Minibinder design against a Nudix hydrolase domain-containing protein

The target is a Nudix hydrolase domain-containing protein. Its binding site combines an aromatic loop, a stretch of backbone open to hydrogen bonding and several arginines.

Target sequence: MQLITEIVHPELKSKQGRVFRRHAARGIVMRGEQILLLFTERYNDFSFPGGGLDAGEDIIVGLKRELEEETGAREIRVLQHYGYIEEYRPYWKPEYDLMHMTSHFYVCEVASQLEPVKMESHEIANGMRPVWINLHEAITHNEAVMQRHESSMGQSILRETYMLRKVASELLIPISL

Starting minibinder, 71 residues: QDFKDLSPEEQVEVLKKMKEKNGEVLAKKGVTSKTMNAMIKYAAKGDGFDEEEIEEFYFFVENLMQIIEEQ

At the start, binder helices 2 and 3 flank the target's P90–P94 loop, including W92, and the binder loop joining them reaches target R22, Y43 and G154–S156. All structures here are models, and the outcomes are predicted from them rather than measured. Each mutant is built on and compared with the incumbent, the best design so far.

1. T35N/A38V seems, in the models, to help binding greatly. Binder N35 rests on target P94 as the threonine did, while V38 keeps alanine's contacts with target P90 and Y91 and also reaches W92. The larger hydrophobic side chain plausibly fits the aromatic loop better, though neither change is tested alone. Both carry forward in the new incumbent.

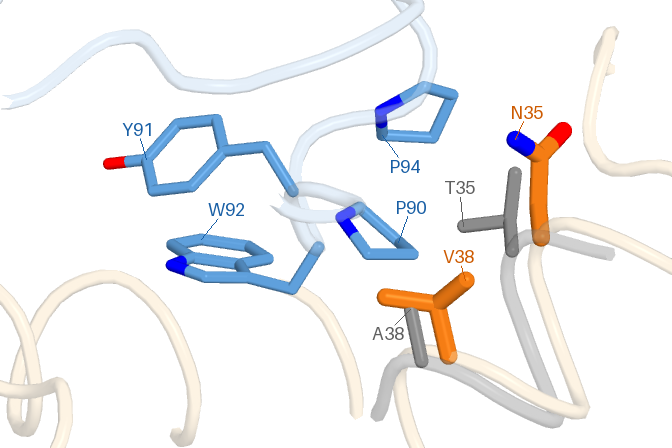
T35N/A38V beside target P90, Y91, W92 and P94, with old side chains gray, new ones orange and target residues blue. Throughout, dashed lines are the polar contacts of just the one model drawn; only those that persist from model to model count as bonds in the text.

2. D47I/G48Q is flagged for a large predicted affinity loss. Binder D47 hydrogen-bonds to target Y43, Q155 and S156, whereas isoleucine only leans on Q155. Binder Q48 meets target Y43 but lacks glycine's backbone bond to target R22. The new packing apparently does not repay the lost polar contacts.

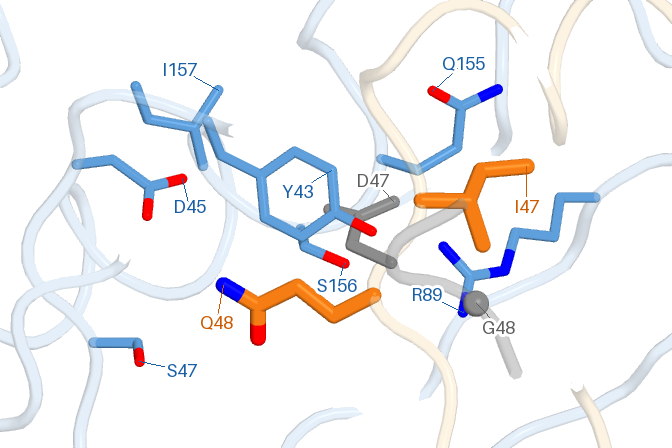
D47I/G48Q with target Y43, R89, Q155 and S156.

3. D47S/F49Y is predicted to weaken binding. Serine keeps only the S156 hydrogen bond among those aspartate makes to the target. Binder residue 49 leaves target W92 for R22, M99 and a hydrogen bond to R89. Binder Y42 also lets go of target P90 and Y91, which may offset those gains.

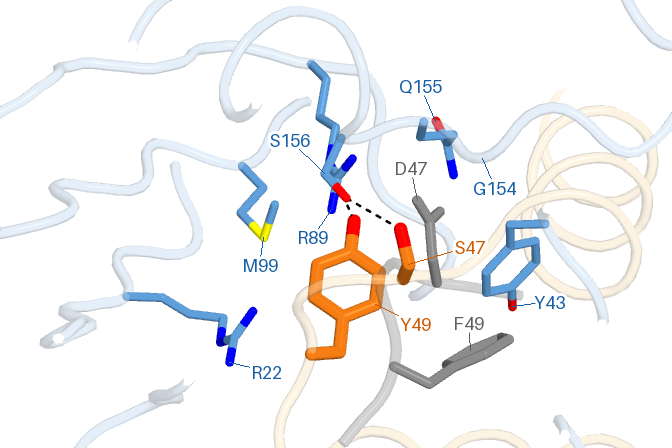
D47S/F49Y with target R22, Y43, R89, M99 and S156.

4. K45H/F49E/F57Q appears to hurt modeled binding badly. Binder K45's hydrogen bonds to target Y43, S151 and M153 vanish, and both phenylalanine contacts with target W92 go. The binder adopts a different pose, with its E49 near the like-charged target E120. With so much disturbed, no single change can be blamed.

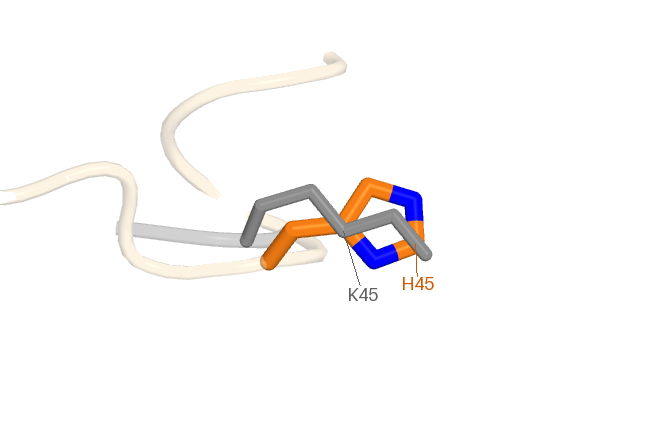
K45H, with the old binder laid onto the new pose.

5. A43V/A44R/E53D is flagged as making little difference to predicted affinity, and the incumbent stays. The backbone hydrogen bond to target R42 passes from binder position 44 to 43, and R44 only grazes the target. Binder D53 preserves glutamate's salt bridge to target R22 and hydrogen bonds to Y91 and W92, so the shorter acid seems sufficient here.

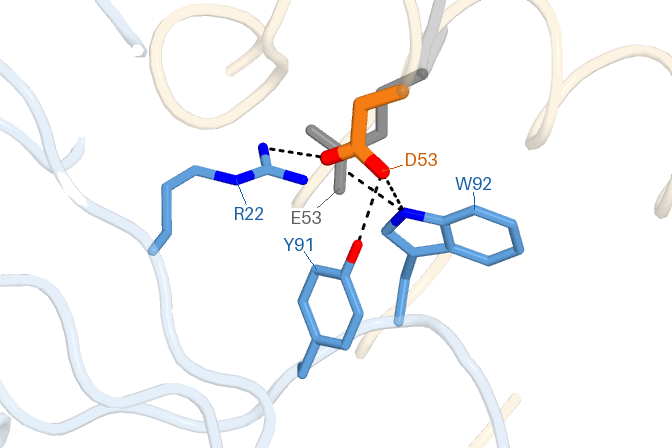
E53D with target R22, Y91 and W92.

6. D47G/F49E/N63E is computed to weaken binding. Binder residue 49 trades packing on target W92 for salt bridges to R26 and R159, but glycine gives up D47's hydrogen bonds and binder Y42 loses target P90 and Y91. Binder position 63 has no stable contact before or after. The new charge pairs seem not to cover the losses.

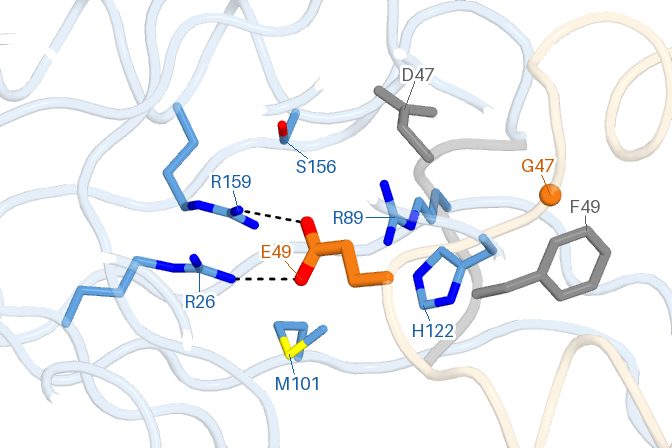
D47G/F49E with target R26, R89 and R159, the old binder laid onto the new pose.

7. D47Q/F49M/E51S seems to hurt binding in the models. Binder Q47 bonds to target R89 and Q155 but drops Y43 and S156, and M49 only brushes target W92. Binder S51 turns a repulsion with target E120 into a hydrogen bond. That relief may be outweighed, since binder K45 also loses its bonds to target Y43, S151 and M153.

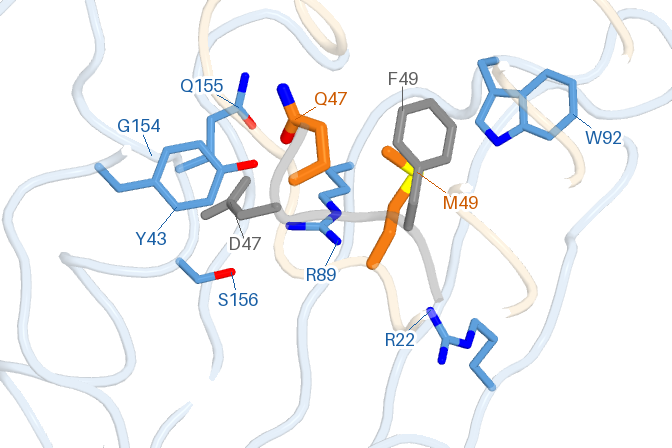
D47Q/F49M with target R22, R89, W92 and Q155.

8. D47G/G48S draws a flag for a steep drop in predicted affinity. Of aspartate's contacts, binder G47 retains just the backbone bond to target Y43. Binder S48 lies against target S156, without glycine's bond to R22, and binder K45 releases target S151 and M153. The loop appears to shed its anchors and get little back.

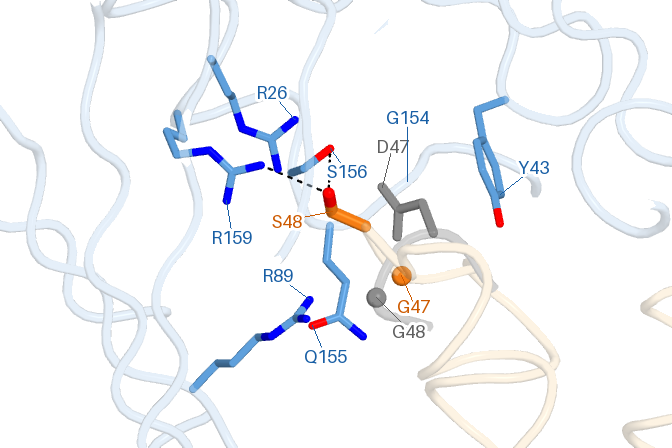
D47G/G48S with target Y43, Q155 and S156.

9. K41Q/D47G/E51S is predicted to weaken binding. Binder Q41 reduces a salt bridge with target E11 to a neutral hydrogen bond, and G47 swaps aspartate's network for a backbone bond to target R89. Binder S51 removes the like charge near target E120, but K45 again loses its hydrogen bonds, which probably adds to the cost.

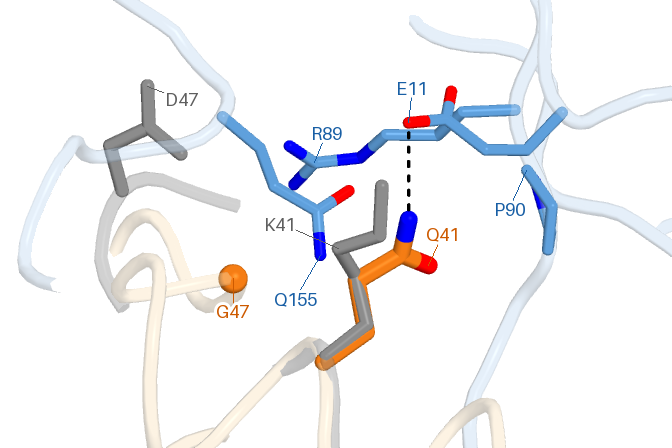
K41Q/D47G with target E11, R89 and Q155, the old binder laid onto the new pose.

10. Y42I/F49Y looks harmful to predicted binding. Binder I42 still touches target W92 but loses tyrosine's contact with Y91 and its hydrogen bond to the P90 backbone. Binder Y49 adds target Y91 to its W92 contact, and binder N35 gains bonds to that loop's backbone. A loss despite these gains suggests that Y42's ring and hydroxyl matter.

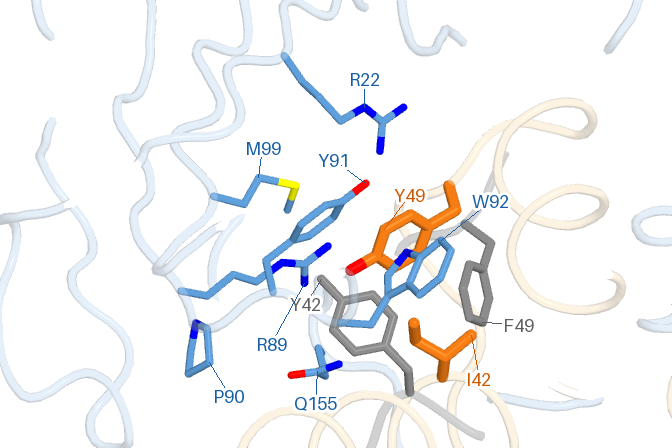
Y42I/F49Y with target P90, Y91 and W92.

11. P8E/K45Y/D47H is flagged for a severe loss of predicted affinity. In the incumbent, binder P8 sits on target R42, while K45 and D47 bond to target Y43 and the S151–S156 stretch. The mutant cannot be placed reliably on the target, so there are no new contacts to explain the result.

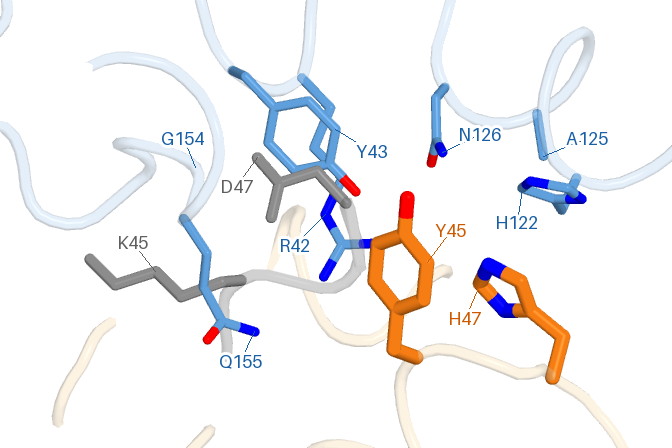
K45Y/D47H laid onto the earlier design's pose, with target R42, Y43 and Q155.

12. K45H/E51K/F57Q is expected to weaken binding. Binder H45 keeps lysine's hydrogen bonds this time, and Q57 still meets target W92, though without an aromatic ring. Binder K51 forms no salt bridge with target E120, leaving it and only skimming E123. Poorer packing and the loss of binder Y42's bond to target P90 may both contribute.

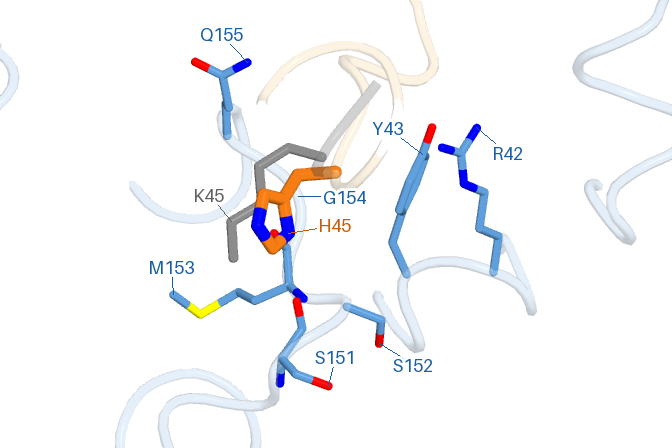
K45H with target Y43, S151, S152 and M153.

13. D47G/G48I/F49E seems, in the models, to help binding greatly. Binder G47 exchanges aspartate's network for a backbone bond to target R89, and I48 gives up glycine's bond to target R22 to lie against W92. Binder E49 leaves W92, forming a salt bridge with target R26 and a backbone bond to H122. Binder Y42 also gains a bond to R89. Mutant 6 shares D47G/F49E, so isoleucine may be making up for the phenylalanine, although N63E clouds that comparison. All three changes enter the incumbent.

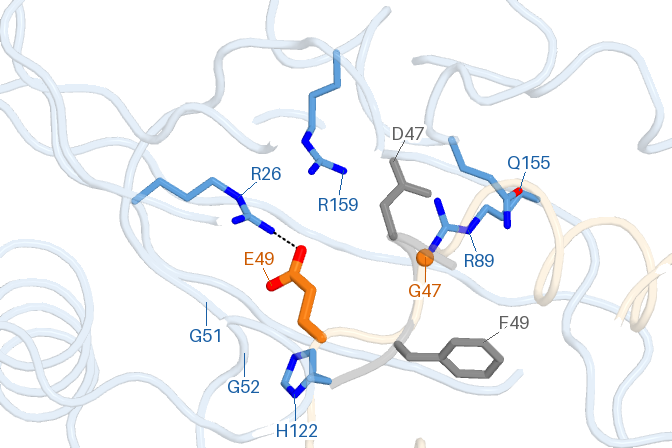
D47G/F49E with target R26, R89, H122 and R159.

14. G46K/E53D is flagged for a large predicted affinity loss. Binder K46 still bonds to target Q155 through its backbone, and D53 keeps glutamate's polar contacts but not its packing against target Y91. The pose shifts, and binder Y42 loses its bonds to target R89 and P90. Since mutant 5 tolerates E53D, the lost glycine flexibility is a suspect, but that mutant has a different loop.

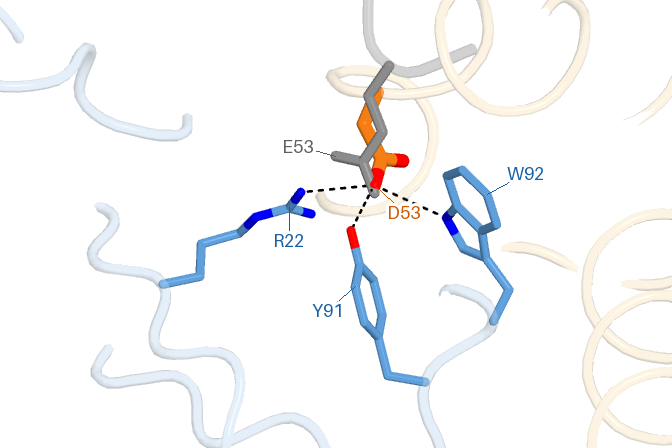
E53D beside target R22, Y91 and W92.

15. K45V/E51A is predicted to weaken binding sharply. Binder V45 stays against the target but loses lysine's hydrogen bonds to the S151, M153 and Q155 backbone. Binder A51 contacts only target E120, giving up S121 and the bonds to H122. Lost hydrogen bonds likely outweigh the relief from charge repulsion.

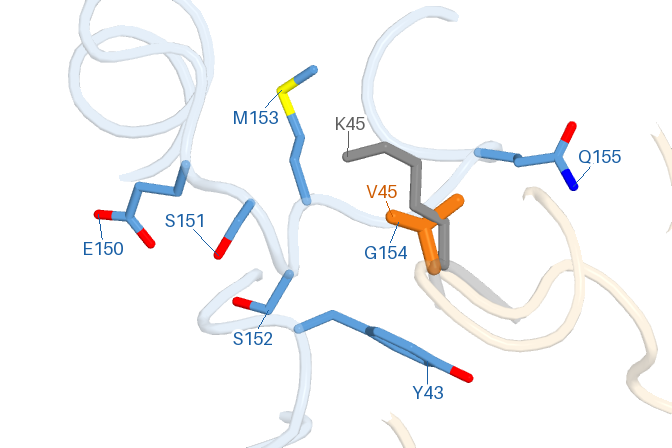
K45V with target Y43 and E150–Q155.

16. P8F/N35V/E49P appears to hurt modeled binding badly. Binder F8 and V35 keep the existing contacts with target R42 and P94, respectively. Binder P49 rests on target R22 and loses both the R26 salt bridge and the backbone bond to H122. Proline, lacking a charge and a backbone NH, is a plausible cause, though it is not tested alone.

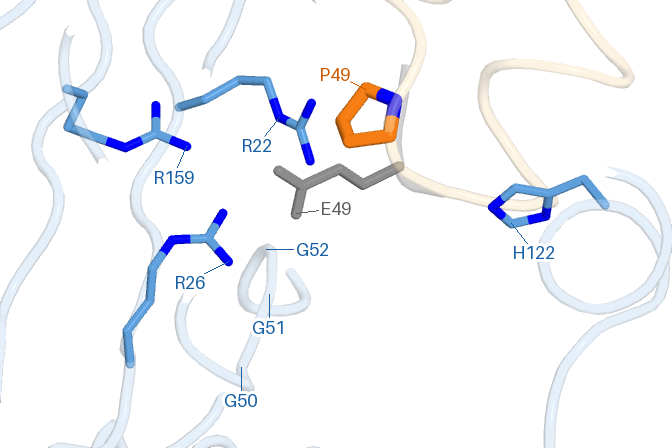
E49P with target R22, R26 and H122.

The best design overall is mutant 13, which carries T35N/A38V/D47G/G48I/F49E and is predicted to bind far better than the start, with a confidently modeled interface.

Final sequence: QDFKDLSPEEQVEVLKKMKEKNGEVLAKKGVTSKNMNVMIKYAAKGGIEDEEEIEEFYFFVENLMQIIEEQ

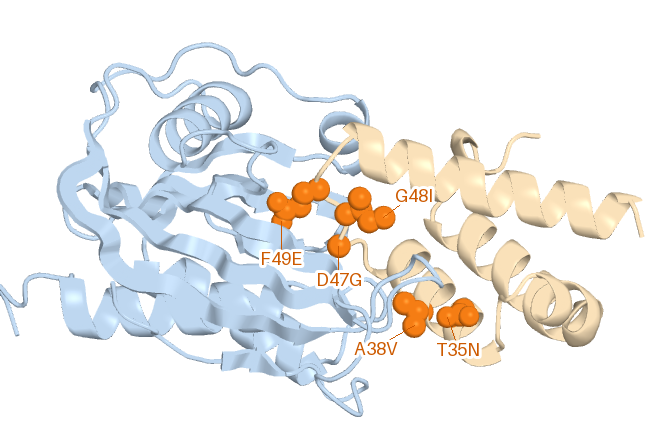
The final complex, with the target pale blue, the binder pale orange and side chains that differ from the start as orange spheres.

The predictions favor a binder that surrounds the target's P90–P94 loop, especially W92, with hydrophobic and aromatic side chains: V38, Y42, I48, F57 and F60, with Y42 also hydrogen-bonding to target R89 and P90. Around this patch they favor complementary charges, with binder acids at 49 and 53 for target R26 and R22, and binder K41 for target E11. Binder K45 supplies hydrogen bonds to the target's S151–Q155 backbone, and binder E51 bonds to target H122 despite the nearby E120.

In the binder loop, the favored arrangement is glycine at 46 and 47, isoleucine at 48 and glutamate at 49, taken as a set, since every other mutant that replaces D47 fares worse. The predictions argue against removing the binder's rings at 42 and 57, or introducing valine at 45, lysine at 46 or proline at 49, though each warning rests on changes made in combination.